A nanobody against a PepSY domain-containing protein

An aspartate sits in a helix of this PepSY domain-containing protein from Pseudomonadota, carrying a negative charge beside a stretch of strand where greasy and polar side chains mingle. The binder was a 124-residue nanobody. Every structure and outcome here came from prediction, and none was measured.

Target sequence: MALAAVWAAASGLAGFLSLQTANAATPATRNCTMDAIKQSICIYEAILADVDKNYPMRGGGGIGRIVQNSTTSYSIYILQEEREDVRKYTVQVDPKGKVTILSVTEETITH

Starting nanobody: QVQLVESGGGLVQAGGSLTLSCVASGRPISTYAMGWFRQAPGKEREFVAAITAGVGVTNYADSVKGRFTISRDDAKNTVYLQMNSLKPEETAVYYCAANERGYITTLERDYDYWGQGTQVTVSS

Co-folded model of the target and the binder:
Amino acid sequence: MALAAVWAAASGLAGFLSLQTANAATPATRNCTMDAIKQSICIYEAILADVDKNYPMRGGGGIGRIVQNSTTSYSIYILQEEREDVRKYTVQVDPKGKVTILSVTEETITH
Amino acid sequence: QVQLVESGGGLVQAGGSLTLSCVASGRPISTYAMGWFRQAPGKEREFVAAITAGVGVTNYADSVKGRFTISRDDAKNTVYLQMNSLKPEETAVYYCAANERGYITTLERDYDYWGQGTQVTVSS
């Protein structure tokens, strides 16, 4: 079997694969300092777990956009009927790869 | 699991100072972020100040910056709010709150534990 055939299909926006296969991976063993893609995955896992725990249930379209504002700042756009709630995270990644959320703010964008 | 009890409220003249204390029991607060909120009569509860777990990065509502200082003493399981240059509009019940995830936030729903509040009254 040509091992090369598998590699080409996984590129692009695939950095967010864990959301679609969340039940398959064991995130506790991920090396978050290995490369930038791994580090981003670790950050998204921490942020999205916080959204899941702390964001109240509402009607709407779920998470519409995930935006990296900087290496330490991320915005999660949560779709509502006629608005978006934007939950903005400031994070820190230590040299051992531990992700810590330092602050959260939220704003509403009406459409 | 964590109980928070505020104290130090009372009557003070405008321009005066008060220090509020929030003593936690049940568990150490060293890994918790701590915050102060306040609720004036007939108004929604609003954010005042917060401090992260650990070294203590702080955030303040714009209306209190430069006049209020939040601090923590993890050895005493206590958080403080020093309030200087108090104004009559700062009359409210002040609440201590704890976020077990350790980050500061202005959002009430992100805080897991709440005290019963202490009344602060600032007279003209």
């Amino acid at each position: 079997m040509a091992l090369a055939a598998v590699w080409a299909a996984a590129s692009g926006l695939a950095g967010f694969l864990s959301l679609q296969t969340a039940n398959a991976a064991t995130p506790a063993t991920r090396n978050c300092t290995m490369d930038a893609i791994k580090q981003s995955i670790c950050i998204y896992e921490a942020i999205l777990a916080d959204v899941d725990k702390n964001y109240p249930m509402r009607g709407g379209g779920g998470i519409g956009r995930i935006v990296q504002n900087s290496t330490t700042s991320y915005s999660i756009y949560i779709l509502q009927e006629e608005r978006e709630d934007v939950r903005k995270y400031t994070v820190q990644v230590d040299p051992k790869g531990k992700v810590t959320i330092l602050s959260v703010t939220e704003e509403t964008i009406t459409h | 699991q964590v109980q928070l009890v505020e104290s130090g409220g009372g009557l003070v003249q405008a321009g005066g100072s008060l220090t509020l204390s929030c003593v936690a029991s049940g568990r150490p607060i060293s890994t918790y972020a701590m915050g102060w909120f306040r609720q004036a009569p007939g108004k929604e509860r609003e954010f005042v100040a917060a401090i992260t777990a650990g070294v203590g990065v702080t955030n303040y509502a714009d209306s209190v910056k430069g006049r209020f200082t939040i601090s923590r003493d993890d050895a005493k399981n206590t958080v403080y709010l020093q309030m200087n240059s108090l104004k009559p509009e700062e009359t409210a019940v002040y609440y201590c709150a704890a976020n077990e995830r350790g980050y500061i936030t202005t959002l009430e729903r992100d805080y897991d534990y709440w005290g019963q509040g202490t009344q602060v009254t600032v007279s003209s």

Residues are numbered sequentially along each chain, with no antibody scheme. Each variant was compared with the parent sequence, meaning the best design up to that point. The starting nanobody could not be placed on the target with confidence.

R109→G, in the binder's CDR3, was checked in silico and looked like a downgrade. It removed a long, positive side chain and allowed the backbone more freedom. Neither version had a reliable pose, so contacts could not explain the result.

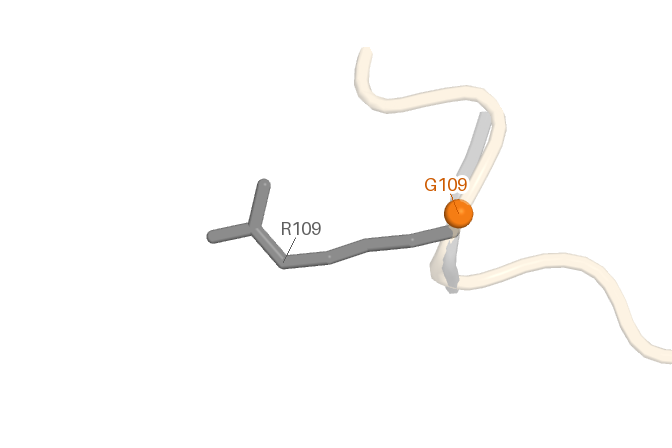
R109→G with the old binder laid onto the new pose, the old side chain gray and the new residue orange; target residues, blue in these close-ups, are too distant to be drawn here. Each close-up shows one of several predicted models, with close polar atoms joined by dashes; the text goes by what most predictions agree on, which may be fewer bonds.

T106→L, also in CDR3, was likely a setback. A small hydroxyl-bearing residue became a larger, greasy one, but the binder's placement stayed uncertain and there was no interface to interpret.

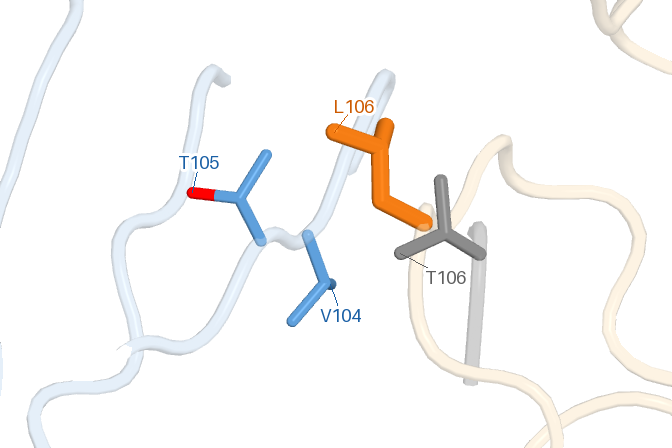
T106→L, with target residues V104 and T105.

With R109→I, the target was predicted to be held more weakly. A branched hydrocarbon fared worse than arginine here, as glycine had, again without a dependable pose to show why.

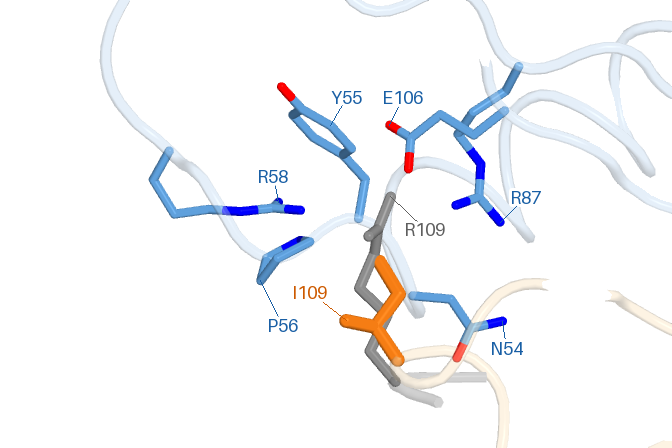
R109→I, with target residues N54, Y55, P56, R58, R87 and E106.

Following Y103→V and T106→I together, the binder was expected to bind less tightly. CDR3 lost an aromatic ring and both positions became small, branched and nonpolar. The pose remained unresolved, and neither edit could be blamed separately.

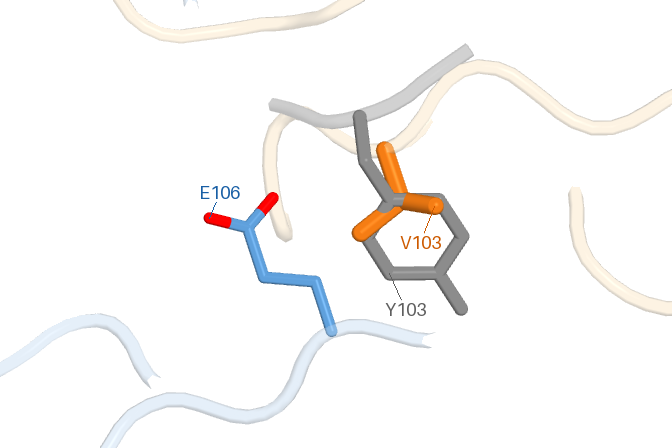
Y103→V with the old binder laid onto the new pose, showing target residue E106.

The next edit was R101→T, and its modelled effect was a looser hold. It shortened a CDR3 side chain and removed its charge, with no trustworthy contacts before or after. The starting sequence remained the parent.

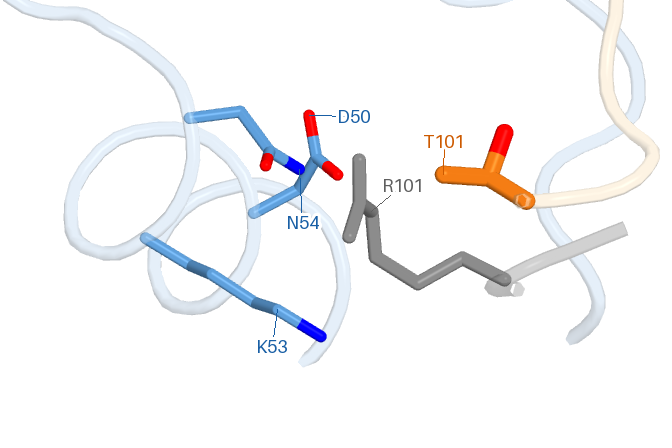
R101→T, with target residues D50, K53 and N54.

T52→H, in CDR2, was checked in silico and looked like a large upgrade. The binder now took up a defined pose, in which H52 hydrogen-bonded to the backbone of target I101 and lay against target L102. Histidine offers a flat ring with hydrogen-bonding nitrogens, so it plausibly reached the strand's backbone and covered the neighbouring leucine in a way the shorter threonine could not.

In this pose, binder Y103 lay between the target's helix and strand, while binder R101 and R109 formed salt bridges with target D50 and E106, respectively. This variant became the parent sequence.

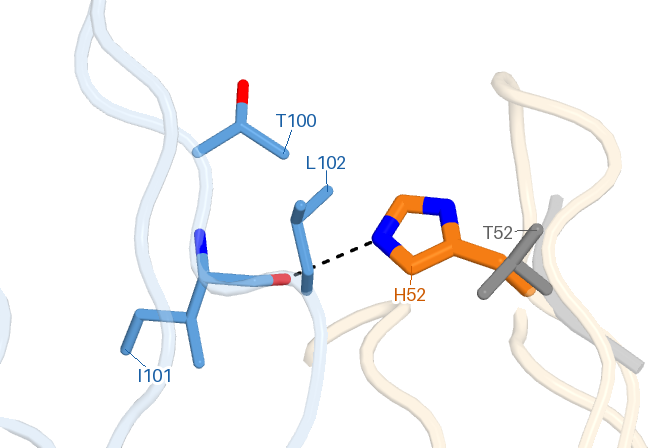
T52→H, with target residues T100, I101 and L102.

H52→Y was likely a setback. Tyrosine still rested against target L102, but the hydrogen bond to the I101 backbone was gone. The comparison suggested that a ring alone was not enough, and that histidine's nitrogen was better placed than the distant hydroxyl of tyrosine. H52 was kept.

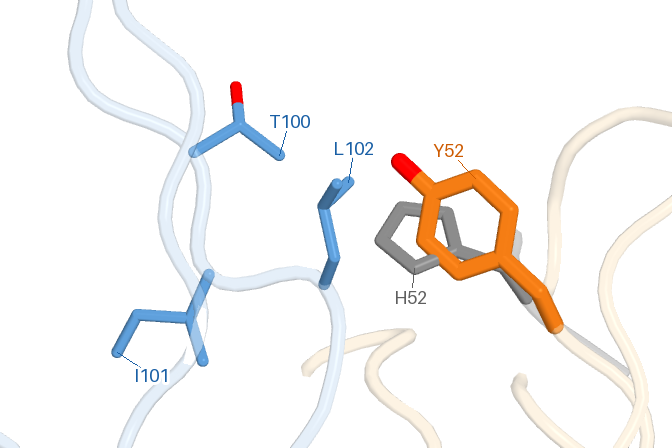
H52→Y, with target residues T100, I101 and L102.

With Y103→V alone, the target was predicted to be held far more weakly. In the parent, this CDR3 tyrosine hydrogen-bonded to target D50, N54 and R87 and nestled against D50, I101, L102 and V104. With valine, the defined pose disappeared. Valine has neither the reach nor the hydroxyl of tyrosine, and probably could not link the greasy strand to the polar residues beside it.

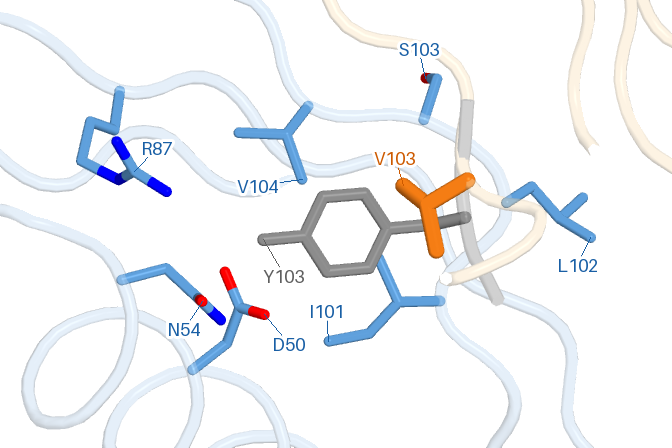
Y103→V, with target residues D50, N54, R87, I101, L102, S103 and V104.

Following D112→E, the binder was expected to bind about as tightly as the parent sequence. Both acids only grazed target K53 from CDR3. Lengthening the side chain by a carbon created no firm pairing with the lysine, consistent with a position at the rim of the interface, and D112 stayed.

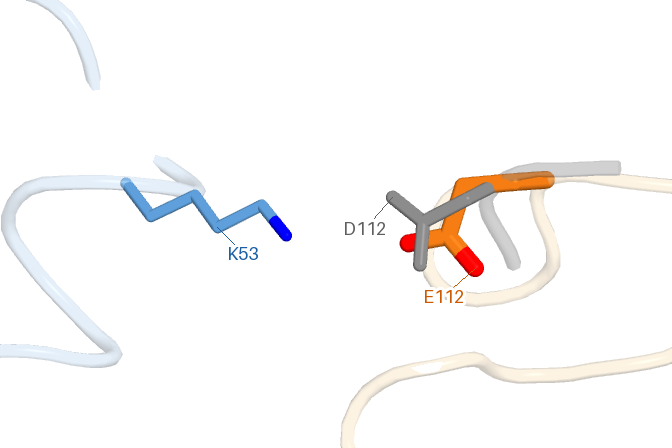
D112→E, with target residue K53.

R101→Y and Y103→N came together, and their modelled effect was a much looser hold. Binder R101 had lain against target D50 and K53, forming a salt bridge with the former while sitting near the like charge of the latter. The variant gave up that charge along with the ring at 103, and could no longer be placed reliably. Asparagine can hydrogen-bond but is probably too short to stand in for tyrosine, although the two edits could not be separated.

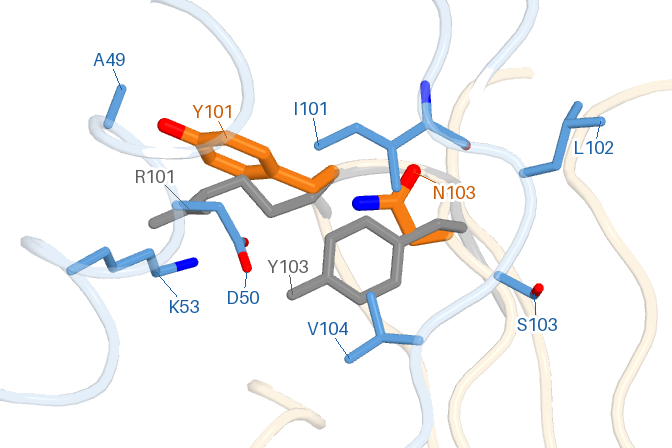
Y103→N and R101→Y with the variant laid onto the earlier design's pose, showing target residues A49, D50, K53 and I101 through V104.

R101→Q with R109→F, checked in silico, looked like a large downgrade. Binder R109 had hydrogen-bonded to and leaned on target Y55, and paired with E106 despite the nearby positive charge of target R87. Neutral replacements could keep neither that salt bridge nor the one from R101 to D50, and the pose dissolved even with Y103 present. Lost charge pairing was a reasonable explanation, but each arginine's share was unknown.

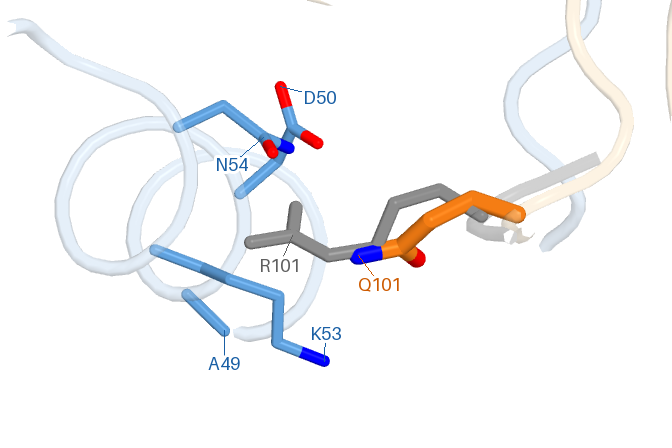
R101→Q, with target residues A49, D50, K53 and N54.

Y103→I was likely a major setback. Isoleucine is larger than valine and might suit the target's I101, L102 and V104, yet it too left the binder without a settled pose. Its side chain cannot hydrogen-bond to D50, N54 or R87, and it lacks a flat face. Greasiness alone appeared insufficient at this position.

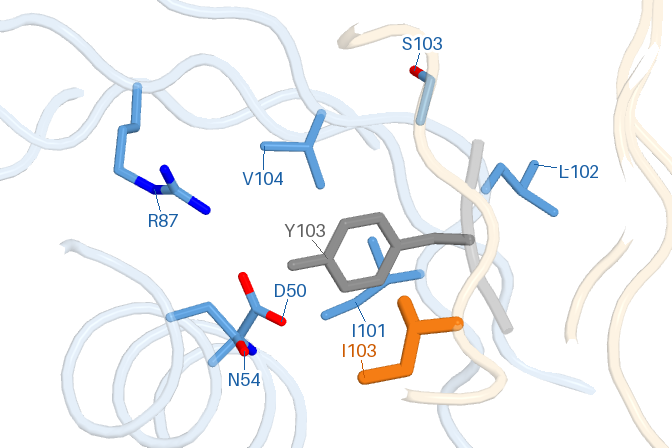
Y103→I, with target residues D50, N54, R87, I101, L102, S103 and V104.

With L107→R and E108→S, both in CDR3, the target was predicted to be held more tightly. Leucine at 107 had simply rested against target E106. Arginine kept that contact and added a salt bridge, though it also came near the like charge of target R87. Position 108 made no lasting contact as either glutamate or serine. The new charge pair was the most visible explanation, but neither edit was tried alone.

Contacts shifted elsewhere too. Binder R101 lost its packing and salt bridge with target D50 and came to lie against N54, and binder E100 lost a salt bridge with target K53. Those pairings were evidently dispensable in this variant, which became the parent sequence with both edits.

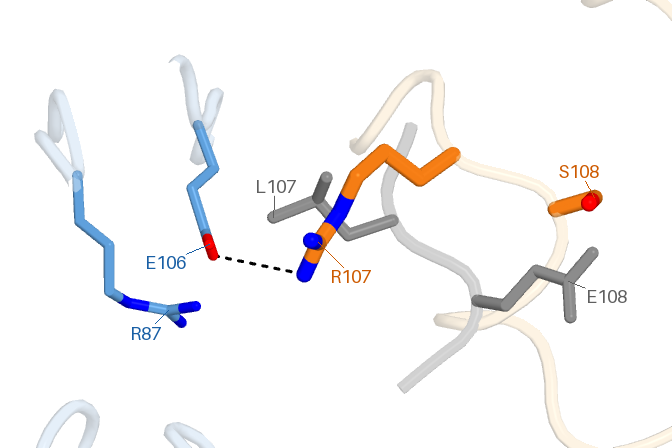
L107→R and E108→S, with target residues R87 and E106.

Following Y103→Q and I104→E, the binder was expected to bind far less tightly. In the current parent, Y103 hydrogen-bonded to target D50 and still lay against D50, I101, L102 and V104. Binder I104 made backbone-to-backbone hydrogen bonds with target L102 and V104, as neighbouring strands do in a sheet, and touched S103. No convincing pose survived. Glutamine lacks the ring and glutamate favors strands less than isoleucine does, so either edit could have contributed.

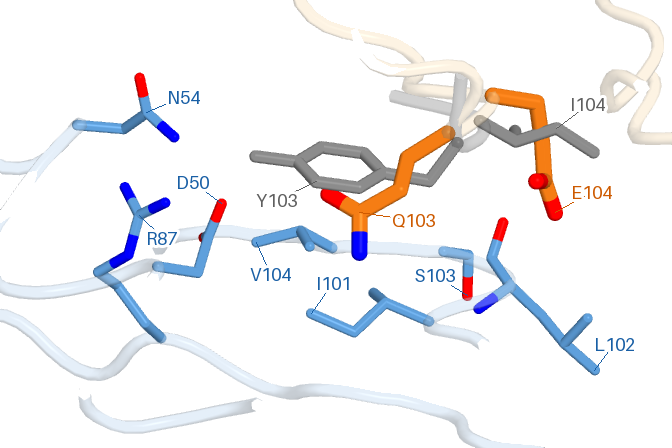
Y103→Q and I104→E with the variant laid onto the earlier design's pose, showing target residues D50, N54, R87 and I101 through V104.

The next edit was T105→V, and its modelled effect was a tighter hold. It exchanged a hydroxyl for a methyl in CDR3 while keeping nearly the same shape. Both residues merely brushed target V104, so the contacts did not account for the gain. Valine may have steadied the extended backbone next to binder I104, though that was only an inference. V105 was carried into the parent sequence.

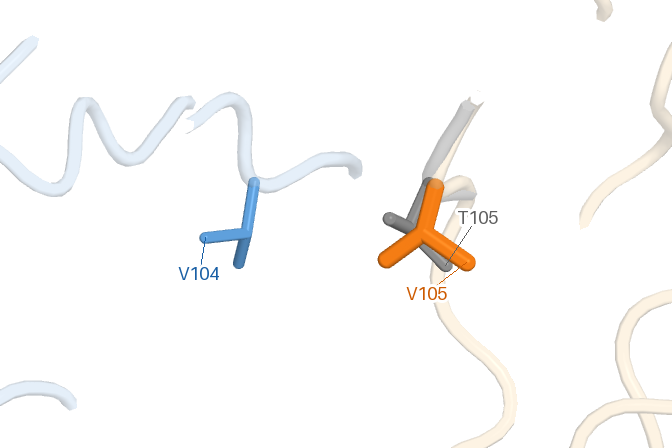
T105→V, with target residue V104.

Y103→K with V105→D, checked in silico, looked like a large downgrade. Lysine might in principle have paired with target D50, but it offered no ring to set against I101, L102 and V104. Aspartate introduced a charge where valine had lightly touched target V104. The binder's placement became uncertain, and the loss could not be divided between the edits.

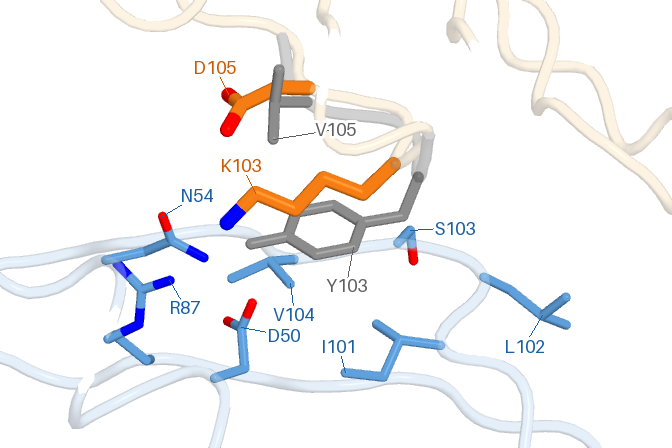
Y103→K and V105→D with the variant laid onto the earlier design's pose, showing target residues D50, N54, R87 and I101 through V104.

Y103→V with I104→G was likely a major setback, and no credible pose remained. Valine again removed the ring and the hydroxyl that bonded to target D50. Glycine can still make backbone hydrogen bonds, but its flexibility may have loosened the pairing with target L102 and V104. Since Y103→V alone had undone the pose in an earlier parent, this variant said little about position 104 itself.

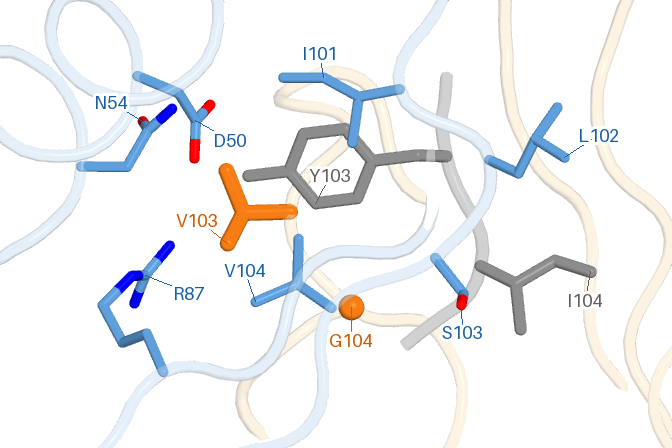
Y103→V and I104→G with the variant laid onto the earlier design's pose, showing target residues D50, N54, R87 and I101 through V104.

The best design overall carried T52→H, T105→V, L107→R and E108→S. It was predicted to bind far better than the start, with an interface modelled at moderate confidence.

Final nanobody: QVQLVESGGGLVQAGGSLTLSCVASGRPISTYAMGWFRQAPGKEREFVAAIHAGVGVTNYADSVKGRFTISRDDAKNTVYLQMNSLKPEETAVYYCAANERGYIVTRSRDYDYWGQGTQVTVSS

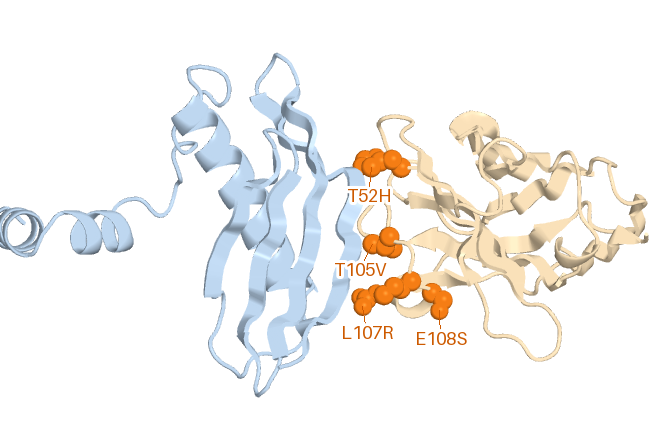
The whole final complex, with the target pale blue, the binder pale orange and the side chains that differ from the start as orange spheres.

The predictions favored a binder that gripped the target's strand from I101 to V104 and reached across to the helix at D50 and N54. At binder position 52 they favored histidine, bonding to the I101 backbone and covering L102, which binder V57 also touched. At 103 they favored tyrosine, with a ring for the strand's greasy residues and a hydroxyl for D50. Binder I104 supplied the backbone pairing with L102 and V104, and valine was preferred to threonine beside it at 105. Target E106 appeared to suit positive partners, R107 and R109, while binder R101 rested against N54, although the evidence on these arginines in a defined pose came from paired edits.

Above all, the predictions argued against replacing Y103, since every variant that did so fared worse. They also disfavored threonine or tyrosine at 52 and neutralizing R101 and R109 together, and they showed nothing to gain from lengthening the acid at 112.